# A helical minibinder against a Burkholderiales dienelactone hydrolase domain-containing protein

The binder covered a largely hydrophobic surface on this target, made of a helix near the N-terminus, the loop that follows it and part of a later helix. The design was a 65-residue minibinder with three helices. Every structure and binding effect described here came from computation rather than experiment.

Target sequence: MPVTSTQRILVAQQFVRFGFGEHIEAGAPFYSADFLTQELTTTEVQAVLSVVERFNAFSGGAVAGAIERFRGRVRSWRFGRAGAPVLVVTLPYWTHQVEEEPLGAPTGTLITDQDHLALVEELRQLFVKDLDVLKFEPYPGVAHSWAAWWR

Starting binder sequence: MSAAMRILFNQLKVNLTAGLSEEQREKLASLIDKFMDELDDEDSTLESIQQALQDVKDAYYEFRQ

Structure prediction before any mutation:
């Protein structure tokens, strides 16, 4: 019997689950977290999310669609699994009050402190209210980053 | 294989090989490449595709003991 496209997709999905730590078992999420350690662009993380199956309240397709409005407004993304899906977003640097010349100013693209706070709140509303994220909080492993944790 | 799936598989290859010796990384990566090729091969059978995936898993567990 010829291999169907559906059968190929199902086996591909088995590899995806394996790569995200199915082999470690869900009972030890942080110990078994298989993060994609590389920073991803919005396009790249959308591609990853679009092929990940549902996990409890998490829907990769729904998340991929929802984050489109942040394209160009965030620096990068990271995706992983710590027993459940985790999405990390790295924000632009924001201005700080400096009374002196820019000798101590951060490098790279800046947004205002107000725009930073608004961006964080917009992300929080999307993830917590619309995408059923359990927690949206600073990610301590990466500067200027926040993590959305699903249950 | 779609472009989205190829991006994901390449990222998972990096994750699955992280921390292994150079020799183990090369071996596991080659098995993952063979699996990807088998998935795309119009002449493959379900059994050959499943075996290619099992070969990846077997090597992964062997190297992570």
């Amino acid at each position: 019997m010829p291999v169907t496209s559906t059968q190929r997709i199902l086996v591909a999905q088995q590899f995806v689950r394996f790569g995200f730590g199915e082999h470690i078992e869900a009972g030890a999420p942080f110990y078994s977290a298989d993060f994609l350690t590389q920073e991803l662009t919005t396009t790249e993380v959308q591609a990853v999310l679009s092929v990940v199956e549902r996990f409890n309240a998490f829907s990769g397709g729904a998340v991929a669609g929802a984050i489109e409005r942040f394209r160009g407004r965030v620096r990068s993304w990271r995706f992983g699994r710590a027993g459940a899906p985790v999405l990390v977003v790295t924000l632009p640097y924001w201005t700080h009050q400096v009374e002196e010349e820019p000798l101590g100013a951060p490098t790279g693209t800046l947004i205002t402190d107000q725009d930073h706070l608004a961006l964080v709140e917009e992300l929080r509303q999307l993830f917590v209210k619309d995408l059923d994220v359990l927690k949206f909080e600073p990610y301590p492993g990466v500067a200027h980053s926040w993590a959305a944790w699903w249950r | 294989m779609s472009a989205a799936m190829r991006i994901l598989f390449n990222q998972l290859k990096v994750n699955l090989t992280a921390g292994l010796s150079e020799e183990q990384r090369e071996k596991l990566a080659s098995l993952i490449d063979k699996f990807m090729d088998e998935l795309d091969d119009e002449d493959s059978t379900l059994e050959s595709i499943q075996q290619a995936l099992q070969d990846v898993k077997d090597a992964y567990y062997e190297f992570r003991q």

At the outset, the binder's first helix lay against target Ala12, Phe15, Val16 and Phe20, its second reached target Arg8, Val11 and Phe15, and its third ran from target Val3 to Phe18 and His23. Each candidate carried replacements in the binder and was compared with the parent, the best design up to that point.

## Around target Phe15

The first candidate, p.Phe35Thr, altered a ring on the binder's second helix that rested on target Val11 and Phe15. Computed binding went down, and the starting design remained the parent. Thr35 made no stable contact with the target, and binder Ser44 lost its hydrogen bond to target Arg8. A short, polar side chain probably could not fill the space the ring had occupied.

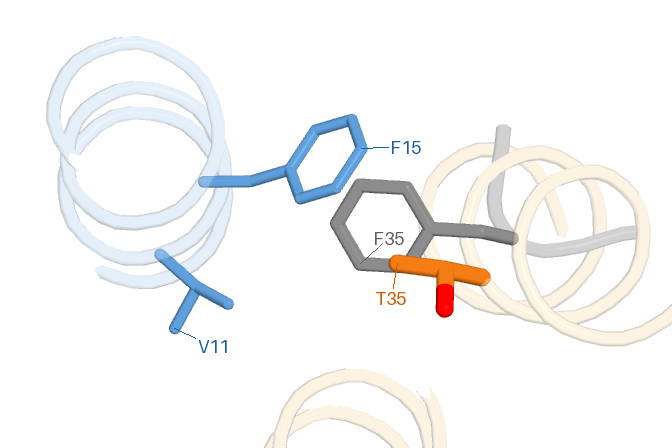
Binder p.Phe35Thr beside target Val11 and Phe15, with the old side chain in gray, the new one in orange and target residues in blue. Each close-up shows one of several predicted models, with close polar atoms joined by dashes; the text follows the consensus of the predictions, so the two can differ.

Next came p.Ile32Tyr with p.Leu53Val. Both original residues touched target Phe15, and binder Leu53 also met target Gln14. The pair scored below the parent. Tyr32 still lay against Phe15, but Val53 only grazed target Val11 and Phe15. Shorter reach at position 53 was a plausible cause, although the two replacements were not separated.

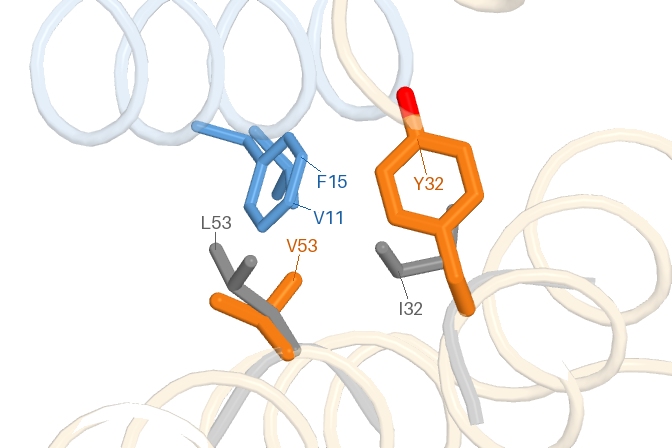
Binder p.Leu53Val and p.Ile32Tyr near target Val11 and Phe15, with the old binder superimposed on the new pose.

In the first helix, p.Leu12Phe was paired with p.Asn15Ser. Binder Leu12 had covered target Phe15, Val16, Gly19 and Phe20, while binder Asn15 leaned on target Phe35. Predicted affinity was higher, and this candidate became the parent. Phe12 kept the leucine's partners, and Ser15 just brushed target Ser32, Ala33 and Asp34. Glycine leaves a hollow on a helix surface, which a ring may have filled better, but the serine could also have contributed.

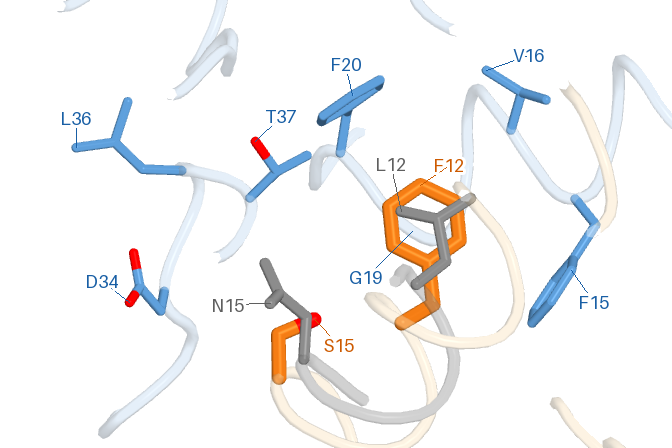
Binder p.Leu12Phe and p.Asn15Ser with target Phe15, Val16, Gly19, Phe20, Asp34, Leu36 and Thr37.

## The first helix and the edges of the site

One candidate combined p.Met5Glu and p.Tyr61Val. Binder Met5 had contacted target Ala12, Val16 and Val51, and binder Tyr61 had contacted target Phe18. Computed binding went up, so both were carried forward. Glu5 retained only Val51, and Val61 touched target Ala26. Elsewhere, binder Leu8 gained target Val51, and binder Ser44 traded its hydrogen bond to target Arg8 for a backbone-to-backbone bond with target Val3. The gain may have reflected this slight reseating, and neither replacement could be credited alone.

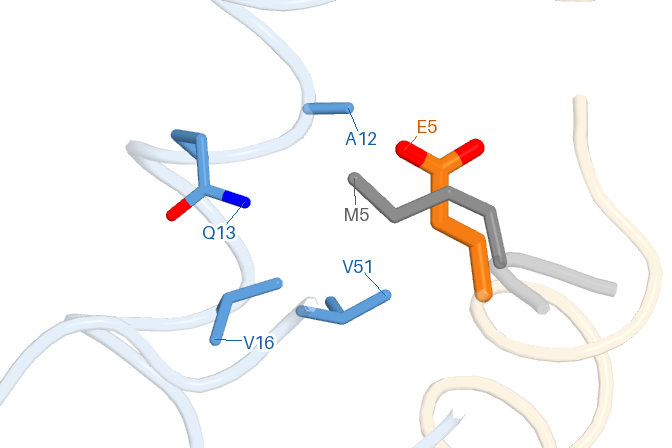
Binder p.Met5Glu with target Ala12, Gln13, Val16 and Val51.

The replacement p.Ser15Arg lengthened a side chain that now sat against target Ala33. It was predicted to be damaging. Arg15 hydrogen-bonded to the backbone of target Asp34 and Leu36 and lay along target Phe35 and Leu36, but binder Ala4, Glu5 and Ile7 lost contacts with target Val48 and Val51. Accommodating the arginine apparently shifted the start of the helix, costing more than the new bonds returned.

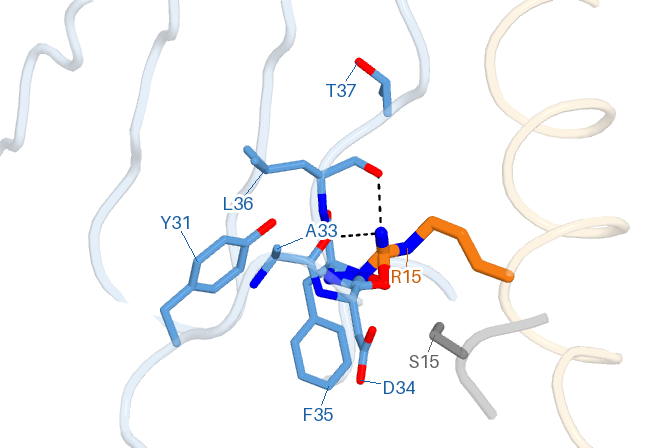
Binder p.Ser15Arg with target Tyr31, Ala33, Asp34, Phe35, Leu36 and Thr37.

Opposite ends of the binder changed in p.Ala4Ile with p.Tyr60Arg. Ala4 had nestled against target Ala47 and Val48, and Tyr60 against target Phe18, His23 and Ala28. Predicted affinity was much lower. Ile4 met target Glu44 instead, Arg60 kept only Phe18, and neighbors in the first helix lost target Val48 and Val51. Crowding at position 4, the missing ring at 60, or both could have been responsible.

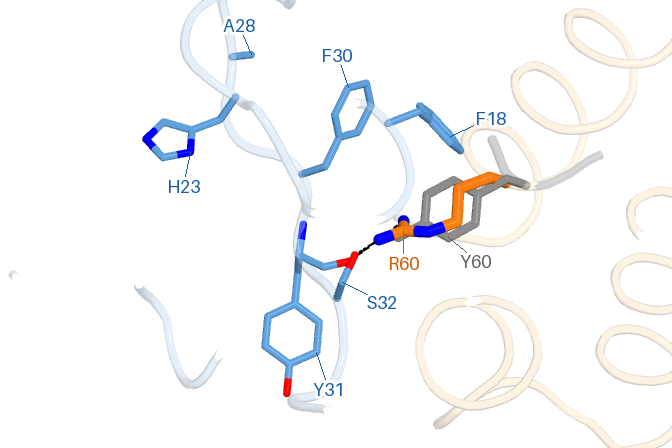
Binder p.Tyr60Arg with target Phe18, His23, Ala28, Phe30, Tyr31 and Ser32.

The pairing of p.Gln11Trp and p.Phe12Ser moved an aromatic ring one position along the helix. Binder Gln11 had touched target Phe35 and Thr37, while Phe12 spanned target Phe15, Val16, Gly19, Phe20 and Phe35. This candidate scored far below the parent. Trp11 reached target Phe20, Phe35, Gly80 and Arg81, and Ser12 touched target Phe15 and hydrogen-bonded to the Val16 backbone. The new ring seemingly could not make up for the vacated hollow, though it may have done harm of its own.

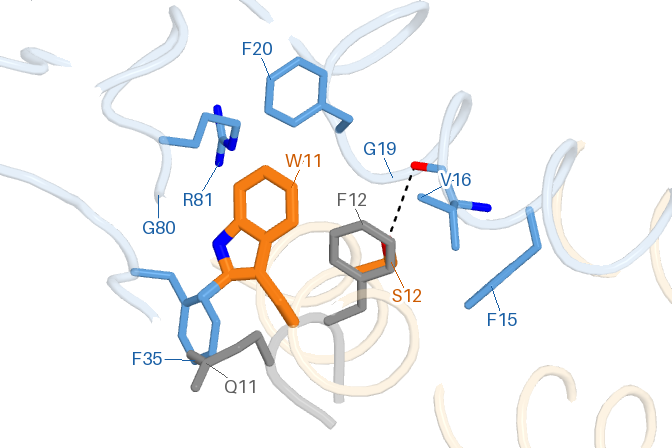
Binder p.Gln11Trp and p.Phe12Ser with target Phe15, Val16, Gly19, Phe20, Phe35, Gly80 and Arg81.

On its own, p.Phe9Trp enlarged a ring that lay on target Ala12, Phe15 and Val16. Computed binding went down sharply. Trp9 kept Ala12 and Phe15 but not Val16, while binder Leu8 lost target Val51 and binder Ser44 lost its backbone bond to target Val3. The indole was probably too bulky to let the helices settle as before.

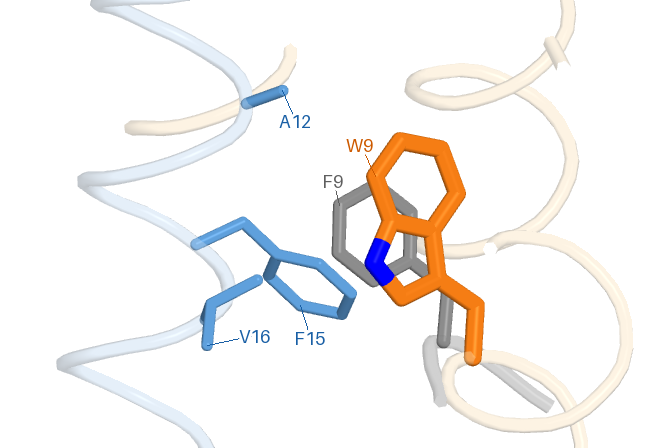
Binder p.Phe9Trp with target Ala12, Phe15 and Val16.

## Near target Phe18, Tyr31 and Val48

Near the binder's C-terminus, p.Arg64Glu reversed the charge of a residue resting on target Tyr31. It was predicted to be severely damaging. Glu64 found no lasting partner on the target. Arginine's long chain and flat, cationic tip suit an aromatic face, and the shorter, acidic glutamate likely could not reproduce that interaction.

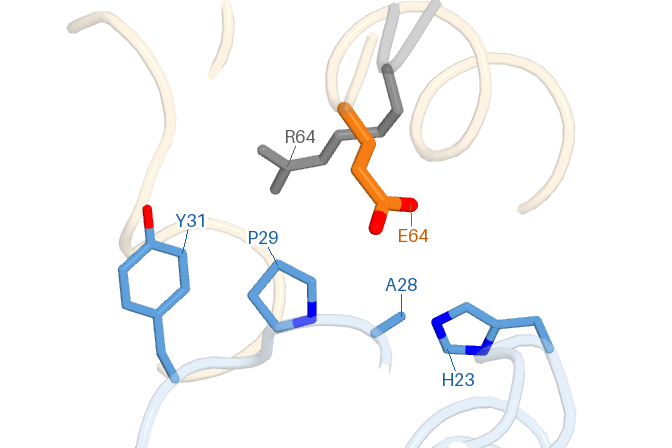
Binder p.Arg64Glu with target His23, Ala28, Pro29 and Tyr31.

With p.Lys57Ile, a branched hydrophobic residue took the place of a lysine lying against target Phe18. Predicted affinity was far lower. Ile57 still touched Phe18, but distant contacts disappeared, including those of binder Glu5 and Leu8 with target Val51. Lysine's flexibility or its positive charge near the ring may have mattered, though the local contacts did not explain the loss.

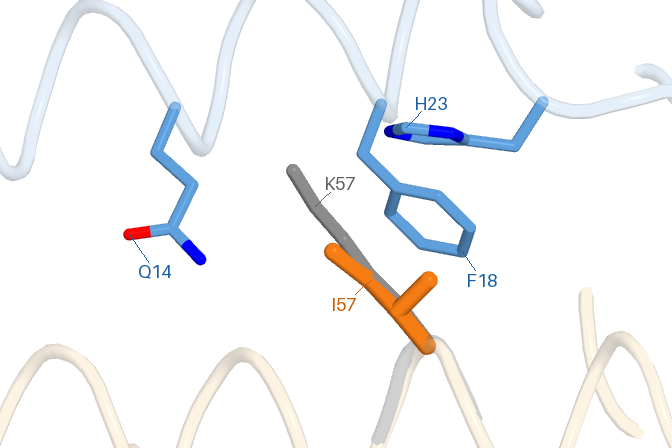
Binder p.Lys57Ile with target Gln14, Phe18 and His23, with the old binder superimposed on the new pose.

The same lysine on target Phe18 was changed by p.Lys57Gln, together with p.Ala4Ser at the alanine facing target Ala47 and Val48. The candidate scored well below the parent. Both new residues kept their predecessors' partners, so the contacts offered no explanation. Glutamine and isoleucine both lack lysine's charge, a possible common cause, but a hydroxyl against a nonpolar patch at position 4 could also have been costly.

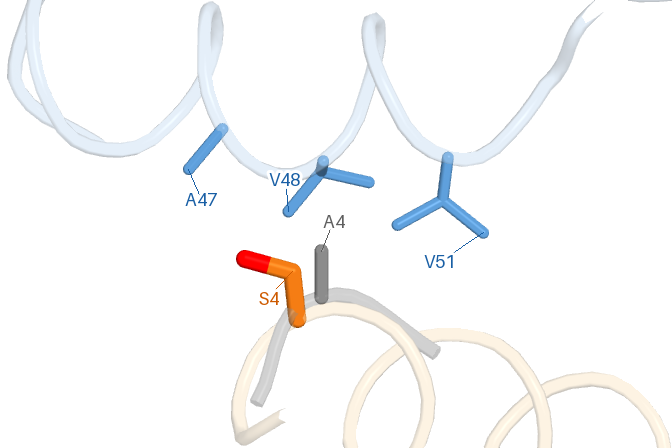
Binder p.Ala4Ser with target Ala47, Val48 and Val51.

## The central patch and the region around target Arg8

Two side chains shrank in p.Phe12Ser with p.Ile49Val. Binder Phe12 had covered the hollow around target Gly19, and binder Ile49 had bridged target Val3 and Val11. Computed binding went down steeply. Ser12 retained only target Phe15, and Val49 only Val11. Both candidates containing Ser12 had now fared poorly, suggesting a need for hydrophobic bulk there, although neither isolated it.

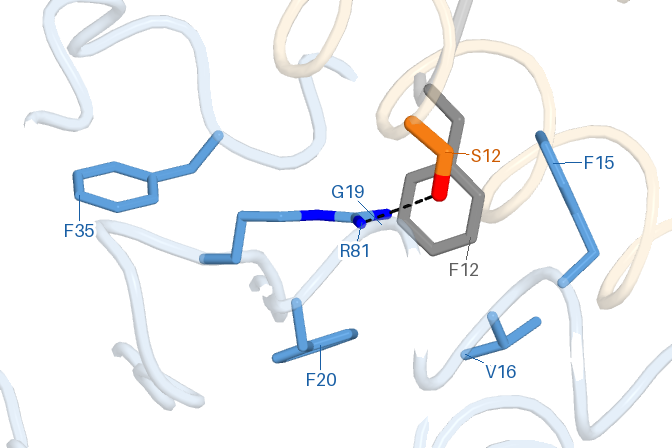
Binder p.Phe12Ser with target Phe15, Val16, Gly19, Phe20, Phe35 and Arg81.

Another candidate joined p.Ile7Gln to p.Leu39Asp. Binder Ile7 had touched target Thr37 and Val48, and the backbone of binder Leu39 had hydrogen-bonded to target Arg8. Predicted affinity was much lower. The complex could not be modelled reliably, so no new contacts could be assigned. Making two hydrophobic positions polar may have weakened the interface or the binder's fold, despite the appeal of an acid near arginine.

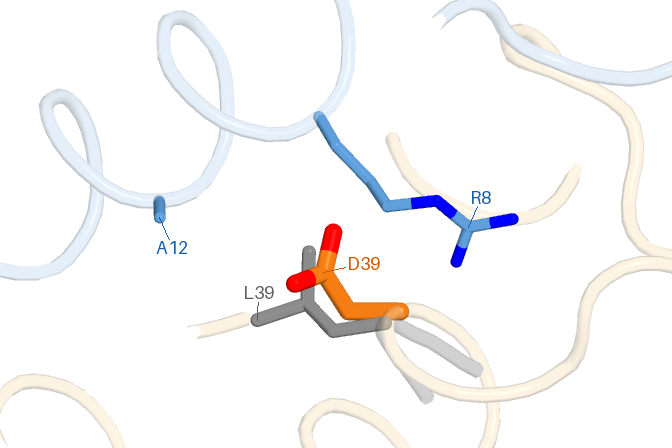
Binder p.Leu39Asp near target Arg8 and Ala12, with the variant superimposed on the earlier design's pose.

The replacements p.Ile32Leu and p.Phe35Leu kept the second helix hydrophobic where both residues met target Phe15 and binder Phe35 also met target Val11. Together they were predicted to be strongly damaging. Neither leucine held a consistent target contact, and the first helix lost some of its packing. Taken with the threonine result, this suggested that position 35 needed the ring's size and shape, though Leu32 may have shared the blame.

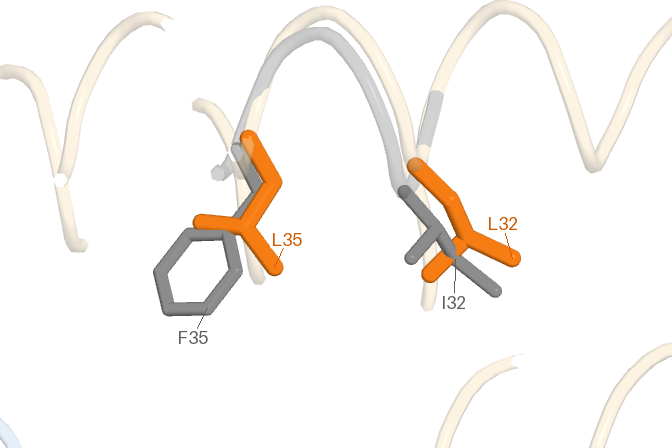
Binder p.Phe35Leu and p.Ile32Leu, with the old binder superimposed on the new pose and no target residue near enough to draw.

In p.Leu8Asp with p.Arg64Met, the leucine had sat among target Phe35, Val48, Val51 and Phe79, and the arginine on target Tyr31. The pair scored far below the parent. Neither new residue stayed in contact with the target, and binder Ala4 moved from target Ala47 and Val48 to Ala12. A carboxylate would be costly to bury in that nonpolar pocket, while methionine, like glutamate, lacked arginine's cationic tip. Either could account for the drop.

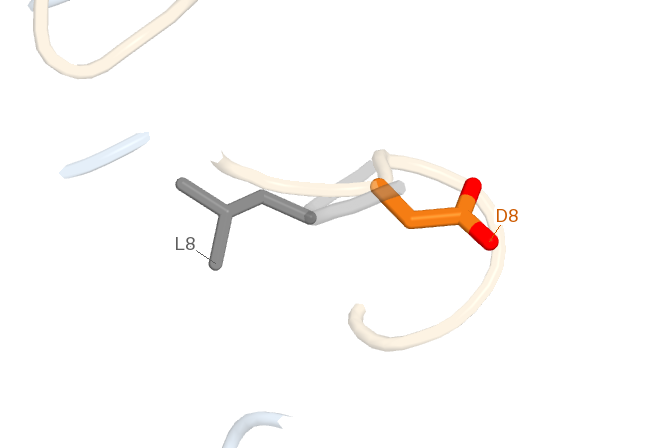
Binder p.Leu8Asp, with the old binder superimposed on the new pose and no target residue near enough to draw.

In a binder loop, p.Glu42Lys reversed the charge of a residue that only skimmed target Pro2 and Arg8. It was predicted to be advantageous and was kept. Lys42 barely reached Pro2, and binder Leu46 lost target Val3, so the contacts did not account for the gain. Longer-range electrostatics or a change in the loop's conformation may have been involved.

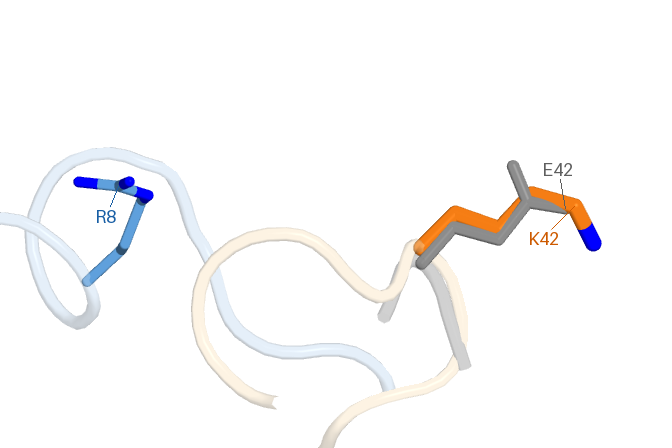
Binder p.Glu42Lys beside target Arg8.

## What the target wanted from a binder

That candidate was the best overall, with predicted affinity far higher than the starting design's and a confidently modelled interface. It carried p.Met5Glu, p.Leu12Phe, p.Asn15Ser, p.Glu42Lys and p.Tyr61Val, and its Glu5 formed a salt bridge with target Arg8.

Final binder sequence: MSAAERILFNQFKVSLTAGLSEEQREKLASLIDKFMDELDDKDSTLESIQQALQDVKDAYVEFRQ

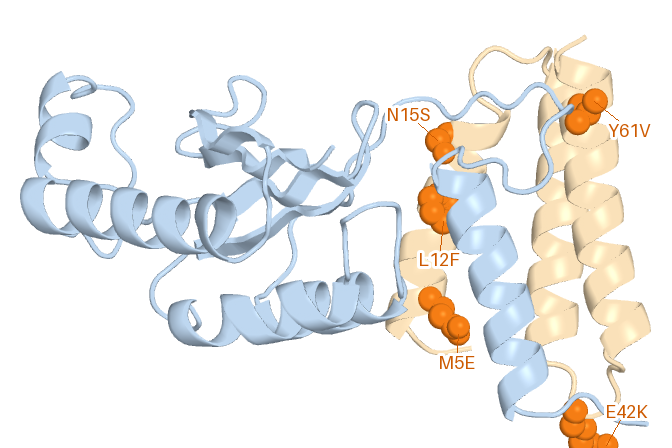
The final complex, with the target in pale blue, the binder in pale orange and side chains differing from the start as orange spheres.

The predictions favored well-fitted hydrophobic cover around target Phe15, with phenylalanine at binder positions 9, 12 and 35. Single replacements supported this at 9 and 35, while the evidence at 12 came from pairs. Paired changes also pointed toward keeping binder Ala4, Ile7 and Leu8 against the patch around target Val48 and Val51, and binder Ile49 and Leu53 along target Val11. At the rim, the predictions preferred binder Lys57 on target Phe18, binder Arg64 on target Tyr31, lysine over glutamate at 42, serine over arginine at 15 and, less certainly, tyrosine at 60.

They disfavored extra bulk at binder position 9, smaller residues at 35, and removal of the positive side chains at 57 and 64. Candidates that put polar residues at 7, 8, 12 or 39 also fared poorly. New hydrogen bonds or a new ring did not raise computed binding when the first helix lost its hold on target Val48 and Val51.